# Varying a minibinder against a Tistrella thioesterase domain-containing protein

Target, a thioesterase domain-containing protein from Tistrella (possibly one domain of it): MSATGDAEAHDIAGLDGLAQLQAYIDGGRSLSPIAETLGFRLARIEAGEAEIVAEPGPHVLNGMGVAHGGYMATLLDAAVACAIHSLMPAGVGSTTVELKVNMVRALPVTVSPVRAIGRAIHTGRMLGTAEGRLIGPDGTLYAHATTTCAVLHPRK

Starting minibinder, 71 residues: DKNIETERWYSYDDSGHDIDITATLDKKTGIANLKIEYKGESYYMKYSLKEFMANRISIIQQAVLFIYSLQ

Structure prediction before any mutation:
Amino acid sequence: MSATGDAEAHDIAGLDGLAQLQAYIDGGRSLSPIAETLGFRLARIEAGEAEIVAEPGPHVLNGMGVAHGGYMATLLDAAVACAIHSLMPAGVGSTTVELKVNMVRALPVTVSPVRAIGRAIHTGRMLGTAEGRLIGPDGTLYAHATTTCAVLHPRK
Amino acid sequence: DKNIETERWYSYDDSGHDIDITATLDKKTGIANLKIEYKGESYYMKYSLKEFMANRISIIQQAVLFIYSLQ
Repeated sequence: MSATGDAEAHDIAGLDGLAQLQAYIDGGRSLSPIAETLGFRLARIEAGEAEIVAEPGPHVLNGMGVAHGGYMATLLDAAVACAIHSLMPAGVGSTTVELKVNMVRALPVTVSPVRAIGRAIHTGRMLGTAEGRLIGPDGTLYAHATTTCAVLHPRK
Repeated sequence: DKNIETERWYSYDDSGHDIDITATLDKKTGIANLKIEYKGESYYMKYSLKEFMANRISIIQQAVLFIYSLQ
């Protein structure tokens, strides 16, 4: 794979989580390969809050012609994970161990852009928790989520 | 030994039990050995050093997820 990916990761590796995520936004960088594949981006980050923006299209439809539930879940997962990561000190990571998503309204591709807003509920030494909402341009709710992430600490 | 490096990580299960992860990186053999210690048990995984260095964080995340899967 390209060595450029590792070099870019190294240039922000010493920053705390908020600064890392802000650098992704400032640099116009995709968060991840799945963000490129599905067409979403981190548009805003604050301490404990993240906004993912996406424009649904034919590439994310289910067999019934609306956005796939997994697409909605992925947007929410990114939002809640970024919200928790934004509160991590330098060198501290997290990994999702639980994600629960309620899809409460079918999402047609004519609803665009959509925003997944994640907000941290708790971050401690052991766990981070967050909630997220997926909303349309008029504020209509399509799905919501809760997550638990395990906190990962480096040791000297 | 200058051919051996150790990286250590720790996490917790949802009840607060320690998950201790030690990666021993052997430059001479080109092998990375991962040891996960949890509730008095040890679990071992082996990677090429090249694979470990390219995927370090995801490998450590997967080690934590493995422990959570035992619940």

The site spans target strand residues G93 to V97, L127 and A150 to P154, along with loop residues including E8, R125, M126 and R155. The binder's first strand pairs with the backbone of target H153 and R155, its second strand reaches target R155, and its helix lies across target T95, V97, A150 and L152.

Nothing here is measured in an assay: all structures and binding effects are computed. Each round mutates the incumbent, the best design so far, and residues belong to the binder unless marked as the target's.

## Round 1

Is R8E + Q61K an upgrade?

Prediction: Yes, an upgrade, and it becomes the incumbent. On the first strand, E8 keeps the backbone hydrogen bond and packing with target R155 and adds a salt bridge to it. On the helix, K61 hydrogen-bonds to the backbone of target S94 and rests on target T95, as glutamine does. Removing a positive charge beside an arginine plausibly helps, though neither mutation is tested alone.

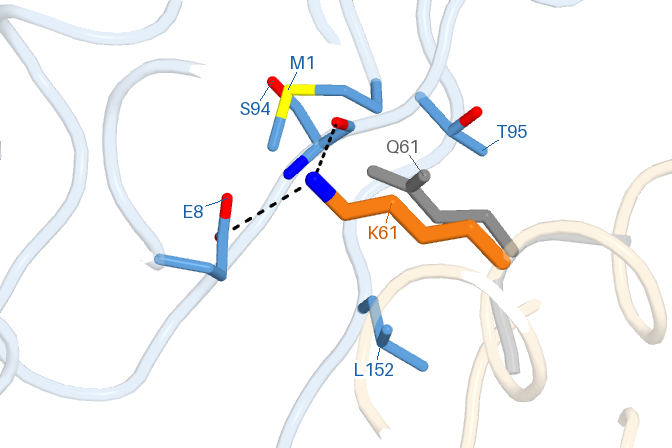
Q61K with target M1, E8, S94, T95 and L152; the old side chain is gray, the new one orange and the target's residues blue. Dashes in these pictures mark polar contacts in a single prediction; the text goes by what most predictions agree on, which may be fewer bonds.

## Round 2

I only have budget for variants that improve binding. Does D20E + K61G qualify?

Prediction: It doesn't; modelled binding falls sharply. In the incumbent, second-strand D20 forms a salt bridge with target R155, and K61 meets target S94 and T95. The variant cannot be reliably placed on the target, so its contacts are unknown. Glycine offers no side chain and may also loosen the helix.

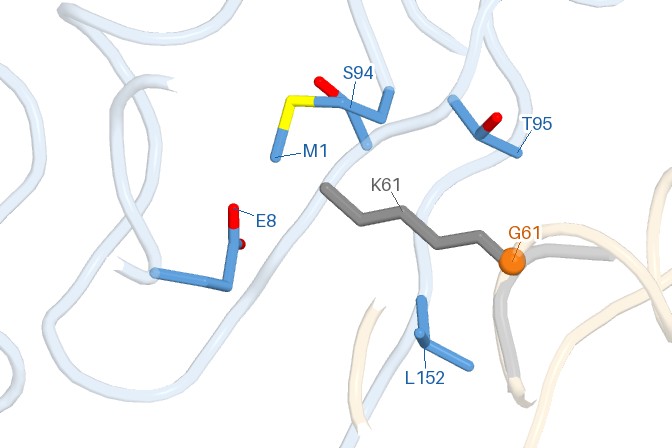
K61G, overlaid on the incumbent's pose, with target M1, E8, S94, T95 and L152.

## Round 3

Would one anticipate D18E + I57M to bind less well than the incumbent?

Prediction: No; one would anticipate better binding, and both mutations carry forward. Second-strand D18 has no lasting target contact, whereas the longer E18 forms a salt bridge with target R155. On the helix, I57 lies against target E8, while M57 only grazes target L152. The added reach of glutamate is a likely explanation, but the pair shares the credit.

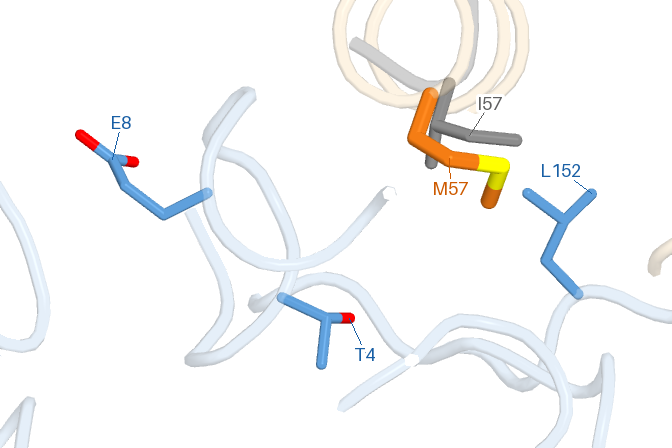
I57M with target T4, E8 and L152.

## Round 4

Is W9V + A54V an upgrade?

Prediction: No, a steep downgrade. First-strand W9 covers target L152, H153 and P154, while helix residue A54 makes no consistent contact. No dependable bound arrangement emerges for the variant. Valine is probably too small to replace the broad tryptophan ring, although A54V may contribute.

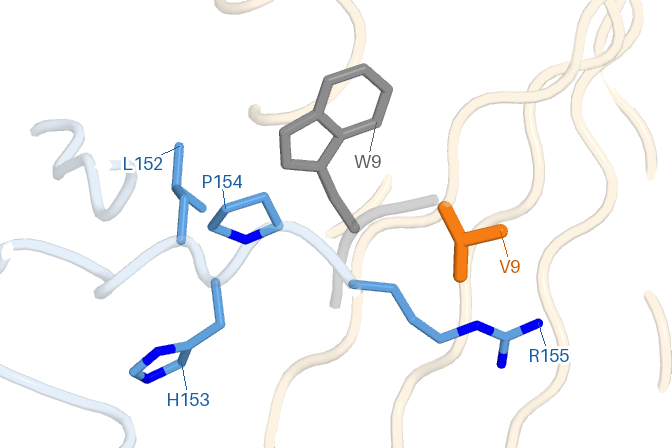
W9V with target L152, H153, P154 and R155.

## Round 5

Does E8R + W9L qualify for a budget reserved for better binders?

Prediction: It doesn't; computed binding drops a long way. E8 normally adjoins target R155, and W9 spans target L152 to P154, but where their replacements sit is uncertain. Arginine restores a potentially repulsive charge, and leucine, though hydrophobic, lacks tryptophan's wide, flat face. Either could hurt.

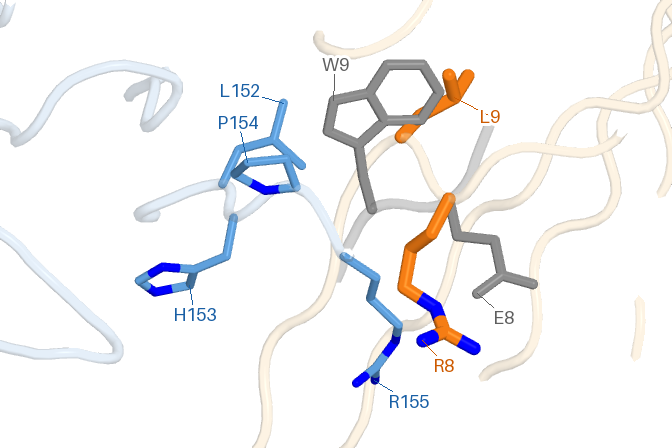
E8R + W9L, overlaid on the incumbent's pose, with target L152, H153, P154 and R155.

## Round 6

Would one anticipate weaker binding from E8D + E18N?

Prediction: Yes, weaker binding is anticipated. D8 keeps the backbone hydrogen bond and packing that E8 has with target R155. The shorter, neutral N18 loses the salt bridge to that arginine and finds no stable substitute. This suggests that a charge able to reach from position 18 is useful.

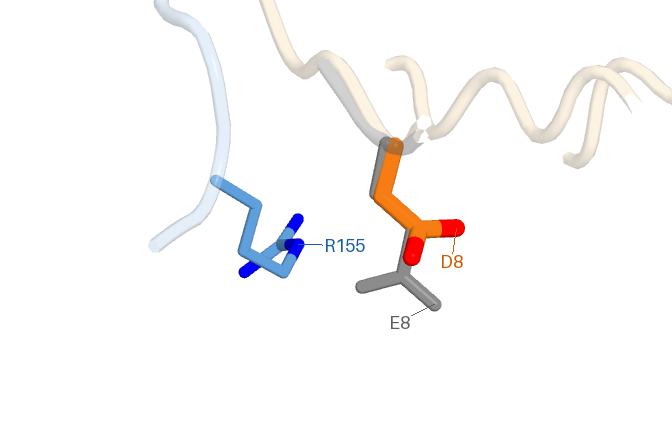
E8D with target R155.

## Round 7

Is Y12L + G16Y an upgrade?

Prediction: No, a large downgrade. First-strand Y12 hydrogen-bonds to target R125 and lies against target R125 and M126; second-strand G16 just brushes that methionine. The variant has no trustworthy placement. Leucine cannot supply tyrosine's hydroxyl or ring, and a bulky residue at 16 might crowd the target loop.

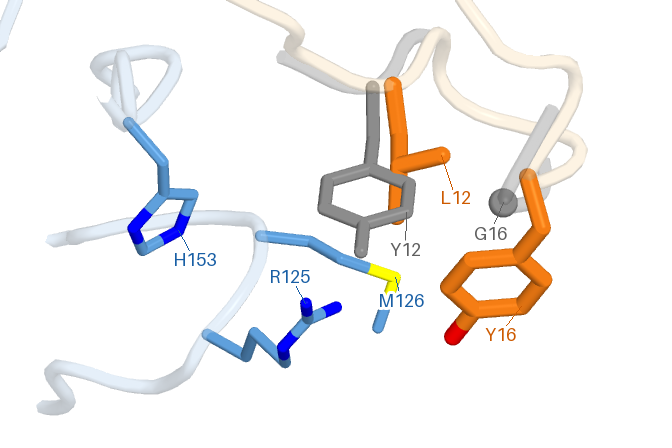
Y12L + G16Y with target R125, M126 and H153.

## Round 8

I can only pay for improved binding. Does E8R + L65F qualify?

Prediction: It doesn't; predicted binding goes down. R8 retains the backbone pairing but puts its positive charge near target R155. On the helix, L65 sits on target T95 and V97, whereas F65 merely skims target T96. Both charge repulsion and a poorly fitting ring could be responsible.

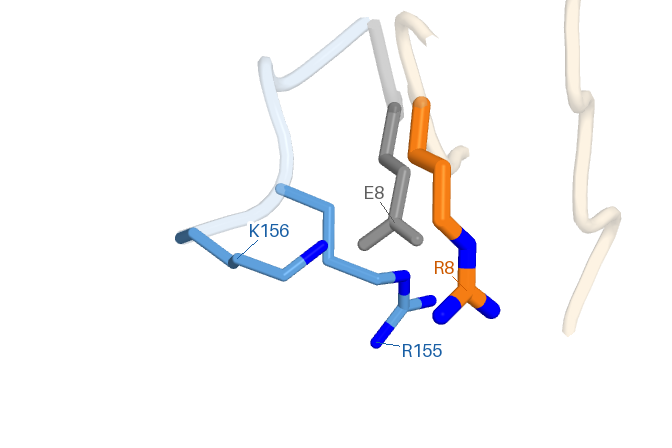
E8R with target R155 and K156.

## Round 9

Would one anticipate E8R + G16D to bind less well than the incumbent?

Prediction: Yes, weaker binding is expected. Where G16 hardly reaches target M126, D16 rests against it and forms a salt bridge with target R125. R8, however, again brings like charge close to target R155 while keeping its backbone bond. Repulsion may outweigh the new contacts, or replacing glycine may carry its own cost.

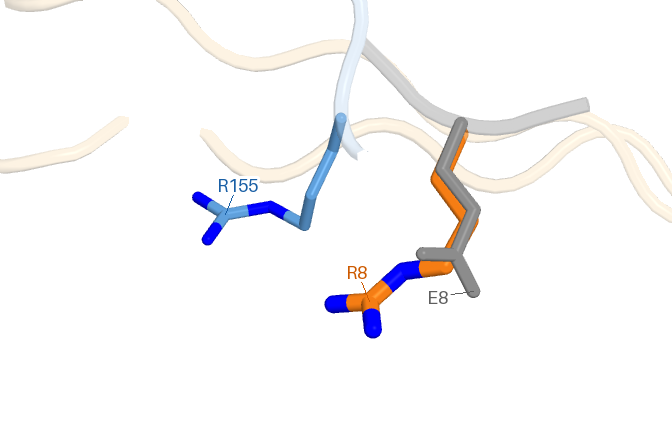
E8R with target R155.

## Round 10

Is Y10N + S11V an upgrade?

Prediction: No, a severe downgrade. On the first strand, Y10 pairs with the backbone of target H153, hydrogen-bonds to target R125, and nestles among target R125, H153 and R155. S11 hydrogen-bonds to the backbone of target V151 and touches target L152. The variant's contacts cannot be assigned, but losing either the aromatic ring or the serine hydroxyl could undermine this central stretch.

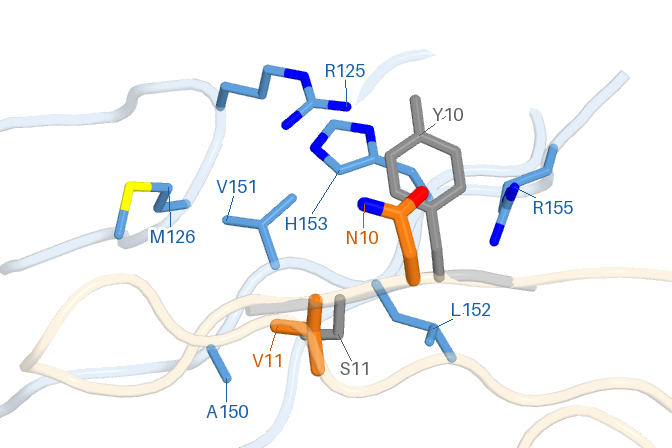
Y10N + S11V with target R125, M126, A150, V151, L152, H153 and R155.

## Round 11

With funds only for tighter binders, does E8D + Y12M qualify?

Prediction: It doesn't; modelled binding is much weaker. D8 preserves the backbone bond and packing with target R155. M12 still meets target M126 but loses tyrosine's hydrogen bond and packing with target R125. Hydrophobic contact alone therefore seems insufficient at 12, although E8D may share the blame.

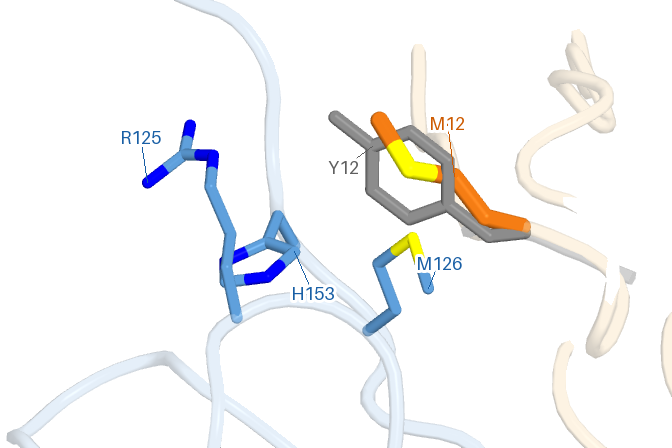
Y12M with target R125, M126 and H153.

## Round 12

Would one anticipate weaker binding from Y10F + D20E?

Prediction: No, comparable binding is anticipated, and the incumbent stays. F10 loses the hydrogen bond to target R125 but keeps the ring's packing and the backbone bond to target H153. E20 trades the salt bridge with target R155 for a glancing contact. The ring at 10 appears more important than its hydroxyl, and tolerance of D20E here points toward K61G as the trouble in round 2.

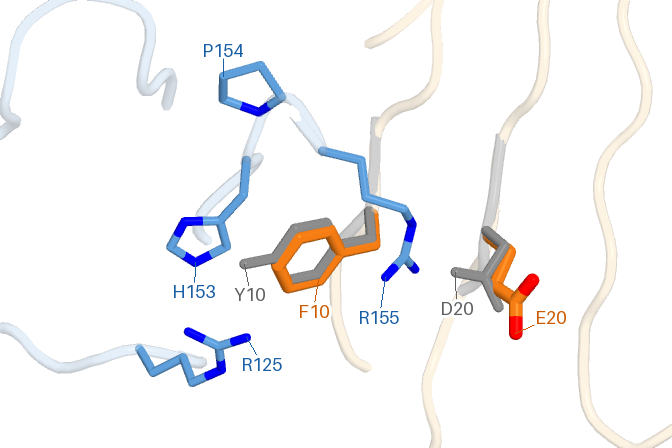
Y10F + D20E with target R125, H153, P154 and R155.

## Round 13

Is Y10H + S11I an upgrade?

Prediction: No, a major downgrade. The variant finds no convincing position on the target. Histidine is smaller and more polar than phenylalanine and may poorly fill the place of Y10 among target R125, H153 and R155. Isoleucine adds bulk and cannot reproduce the side-chain hydrogen bond from S11 to target V151, a possible weakness shared with valine.

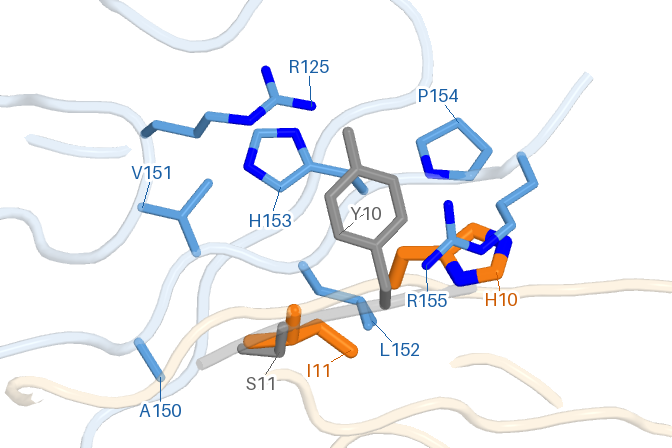
Y10H + S11I, overlaid on the incumbent's pose, with target R125 and A150 through R155.

## Round 14

My budget covers only gains in binding. Does G16T + S58Q qualify?

Prediction: It doesn't; expected binding falls steeply. G16 scarcely meets target M126, helix residue S58 has no persistent contact, and the variant's placement is unresolved. The contacts do not explain so large a loss; an effect on the binder's own fold is possible.

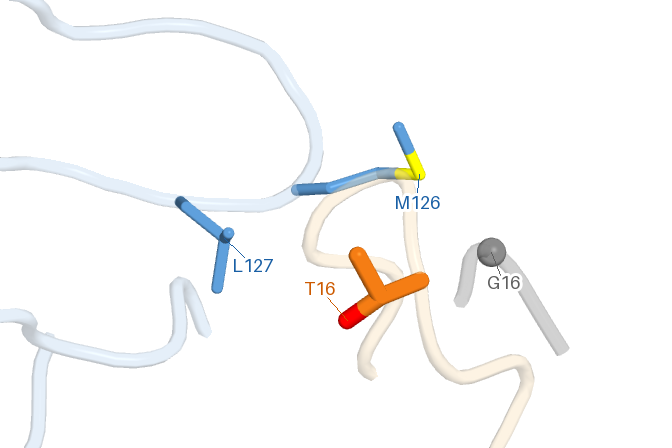
G16T, overlaid on the incumbent's pose, with target M126 and L127.

## Round 15

Would one anticipate S11L + Y12V to bind less well than the incumbent?

Prediction: Yes, far weaker binding is anticipated. These mutations remove the hydroxyls that link S11 to the backbone of target V151 and Y12 to target R125. Without a reliable complex, the new contacts are unknown, but purely aliphatic side chains seem ill suited to these polar partners.

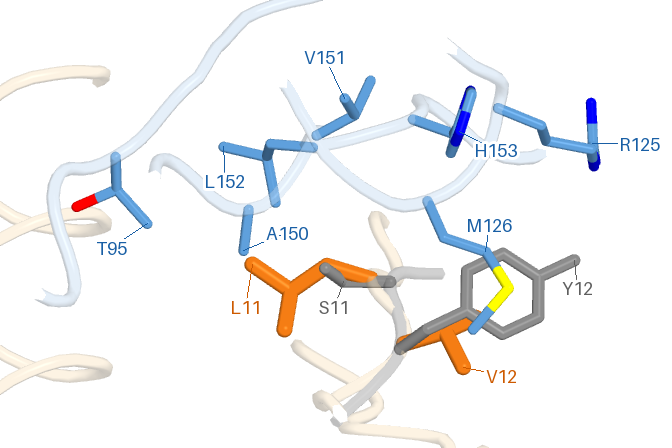
S11L + Y12V with target T95, R125, M126 and A150 through H153.

## Round 16

Is E8A + I60A an upgrade?

Prediction: Yes, an upgrade, and it takes over as incumbent. A8 keeps the backbone bond and packing with target R155. Binder E8 no longer shows its round 1 salt bridge by this stage, so its charge may be dispensable. On the helix, I60 presses against target L152, which A60 only brushes. These contacts do not account for the gain, and neither mutation can be credited alone.

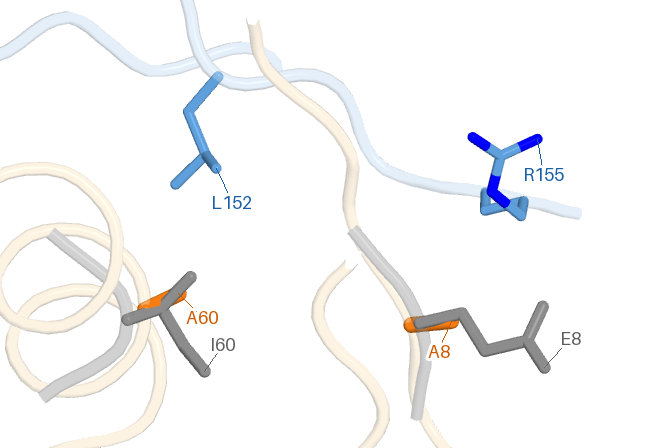
E8A + I60A with target L152 and R155.

## Round 17

If I fund only improved binders, does S11D + A54Q qualify?

Prediction: It doesn't; computed binding is far lower. S11 engages target V151 and L152, A54 has no regular partner, and the variant cannot be positioned with confidence. Aspartate is polar but normally cannot donate a hydrogen bond as serine does, and its charge may be unwelcome against the target backbone. A54Q could also matter.

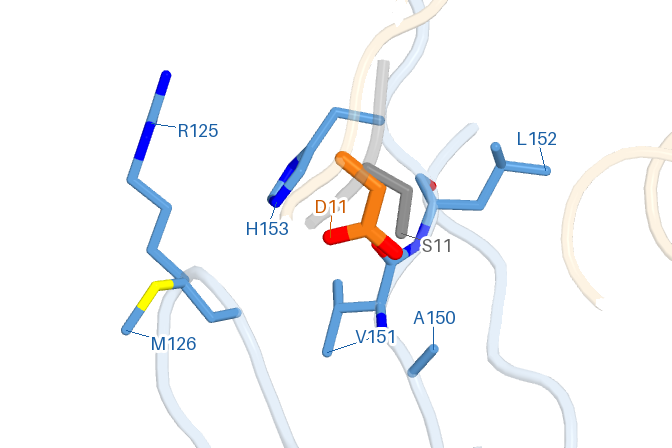
S11D, overlaid on the incumbent's pose, with target R125, M126 and A150 through H153.

## The resulting design

The best design overall comes from round 16 and is predicted to bind far better than the start. It differs by R8A + D18E + I57M + I60A + Q61K.

Final sequence: DKNIETEAWYSYDDSGHEIDITATLDKKTGIANLKIEYKGESYYMKYSLKEFMANRMSIAKQAVLFIYSLQ

Its interface is modelled with confidence. There, M57 lies against target E8, and K61 forms a salt bridge with that same glutamate.

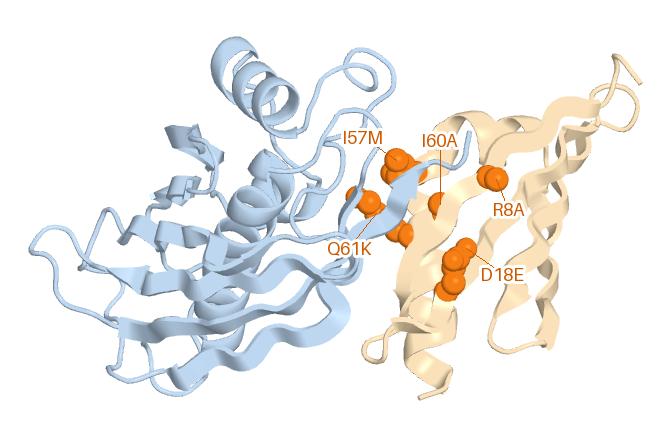
The whole final complex, with the target pale blue, the binder pale orange and side chains that differ from the start as orange spheres.

## What this target wants from a binder

The predictions favor a first strand paired with the backbone of target H153 and R155. Along it, they favor tryptophan at 9 over target L152 to P154, tyrosine or phenylalanine at 10, serine's small hydroxyl at 11 for target V151, and tyrosine at 12 for target R125 and M126.

Near target R155, alanine suffices at 8 and glutamate is favored at 18, while either acid appears acceptable at 20. On the helix, the favored design sets M57 and K61 toward target E8, V64 and L65 on target T95, and Y68 on target V97 and A150, with alanine at 60. Positions 64 and 68 are never varied.

The predictions argue against arginine at 8, aliphatic replacements at 9, 11 or 12, asparagine or histidine at 10, aspartate at 11, glycine at 61 and phenylalanine at 65. Every variant replacing G16 or A54 also fares worse. Because all mutations come in pairs, these single-position preferences remain inferences.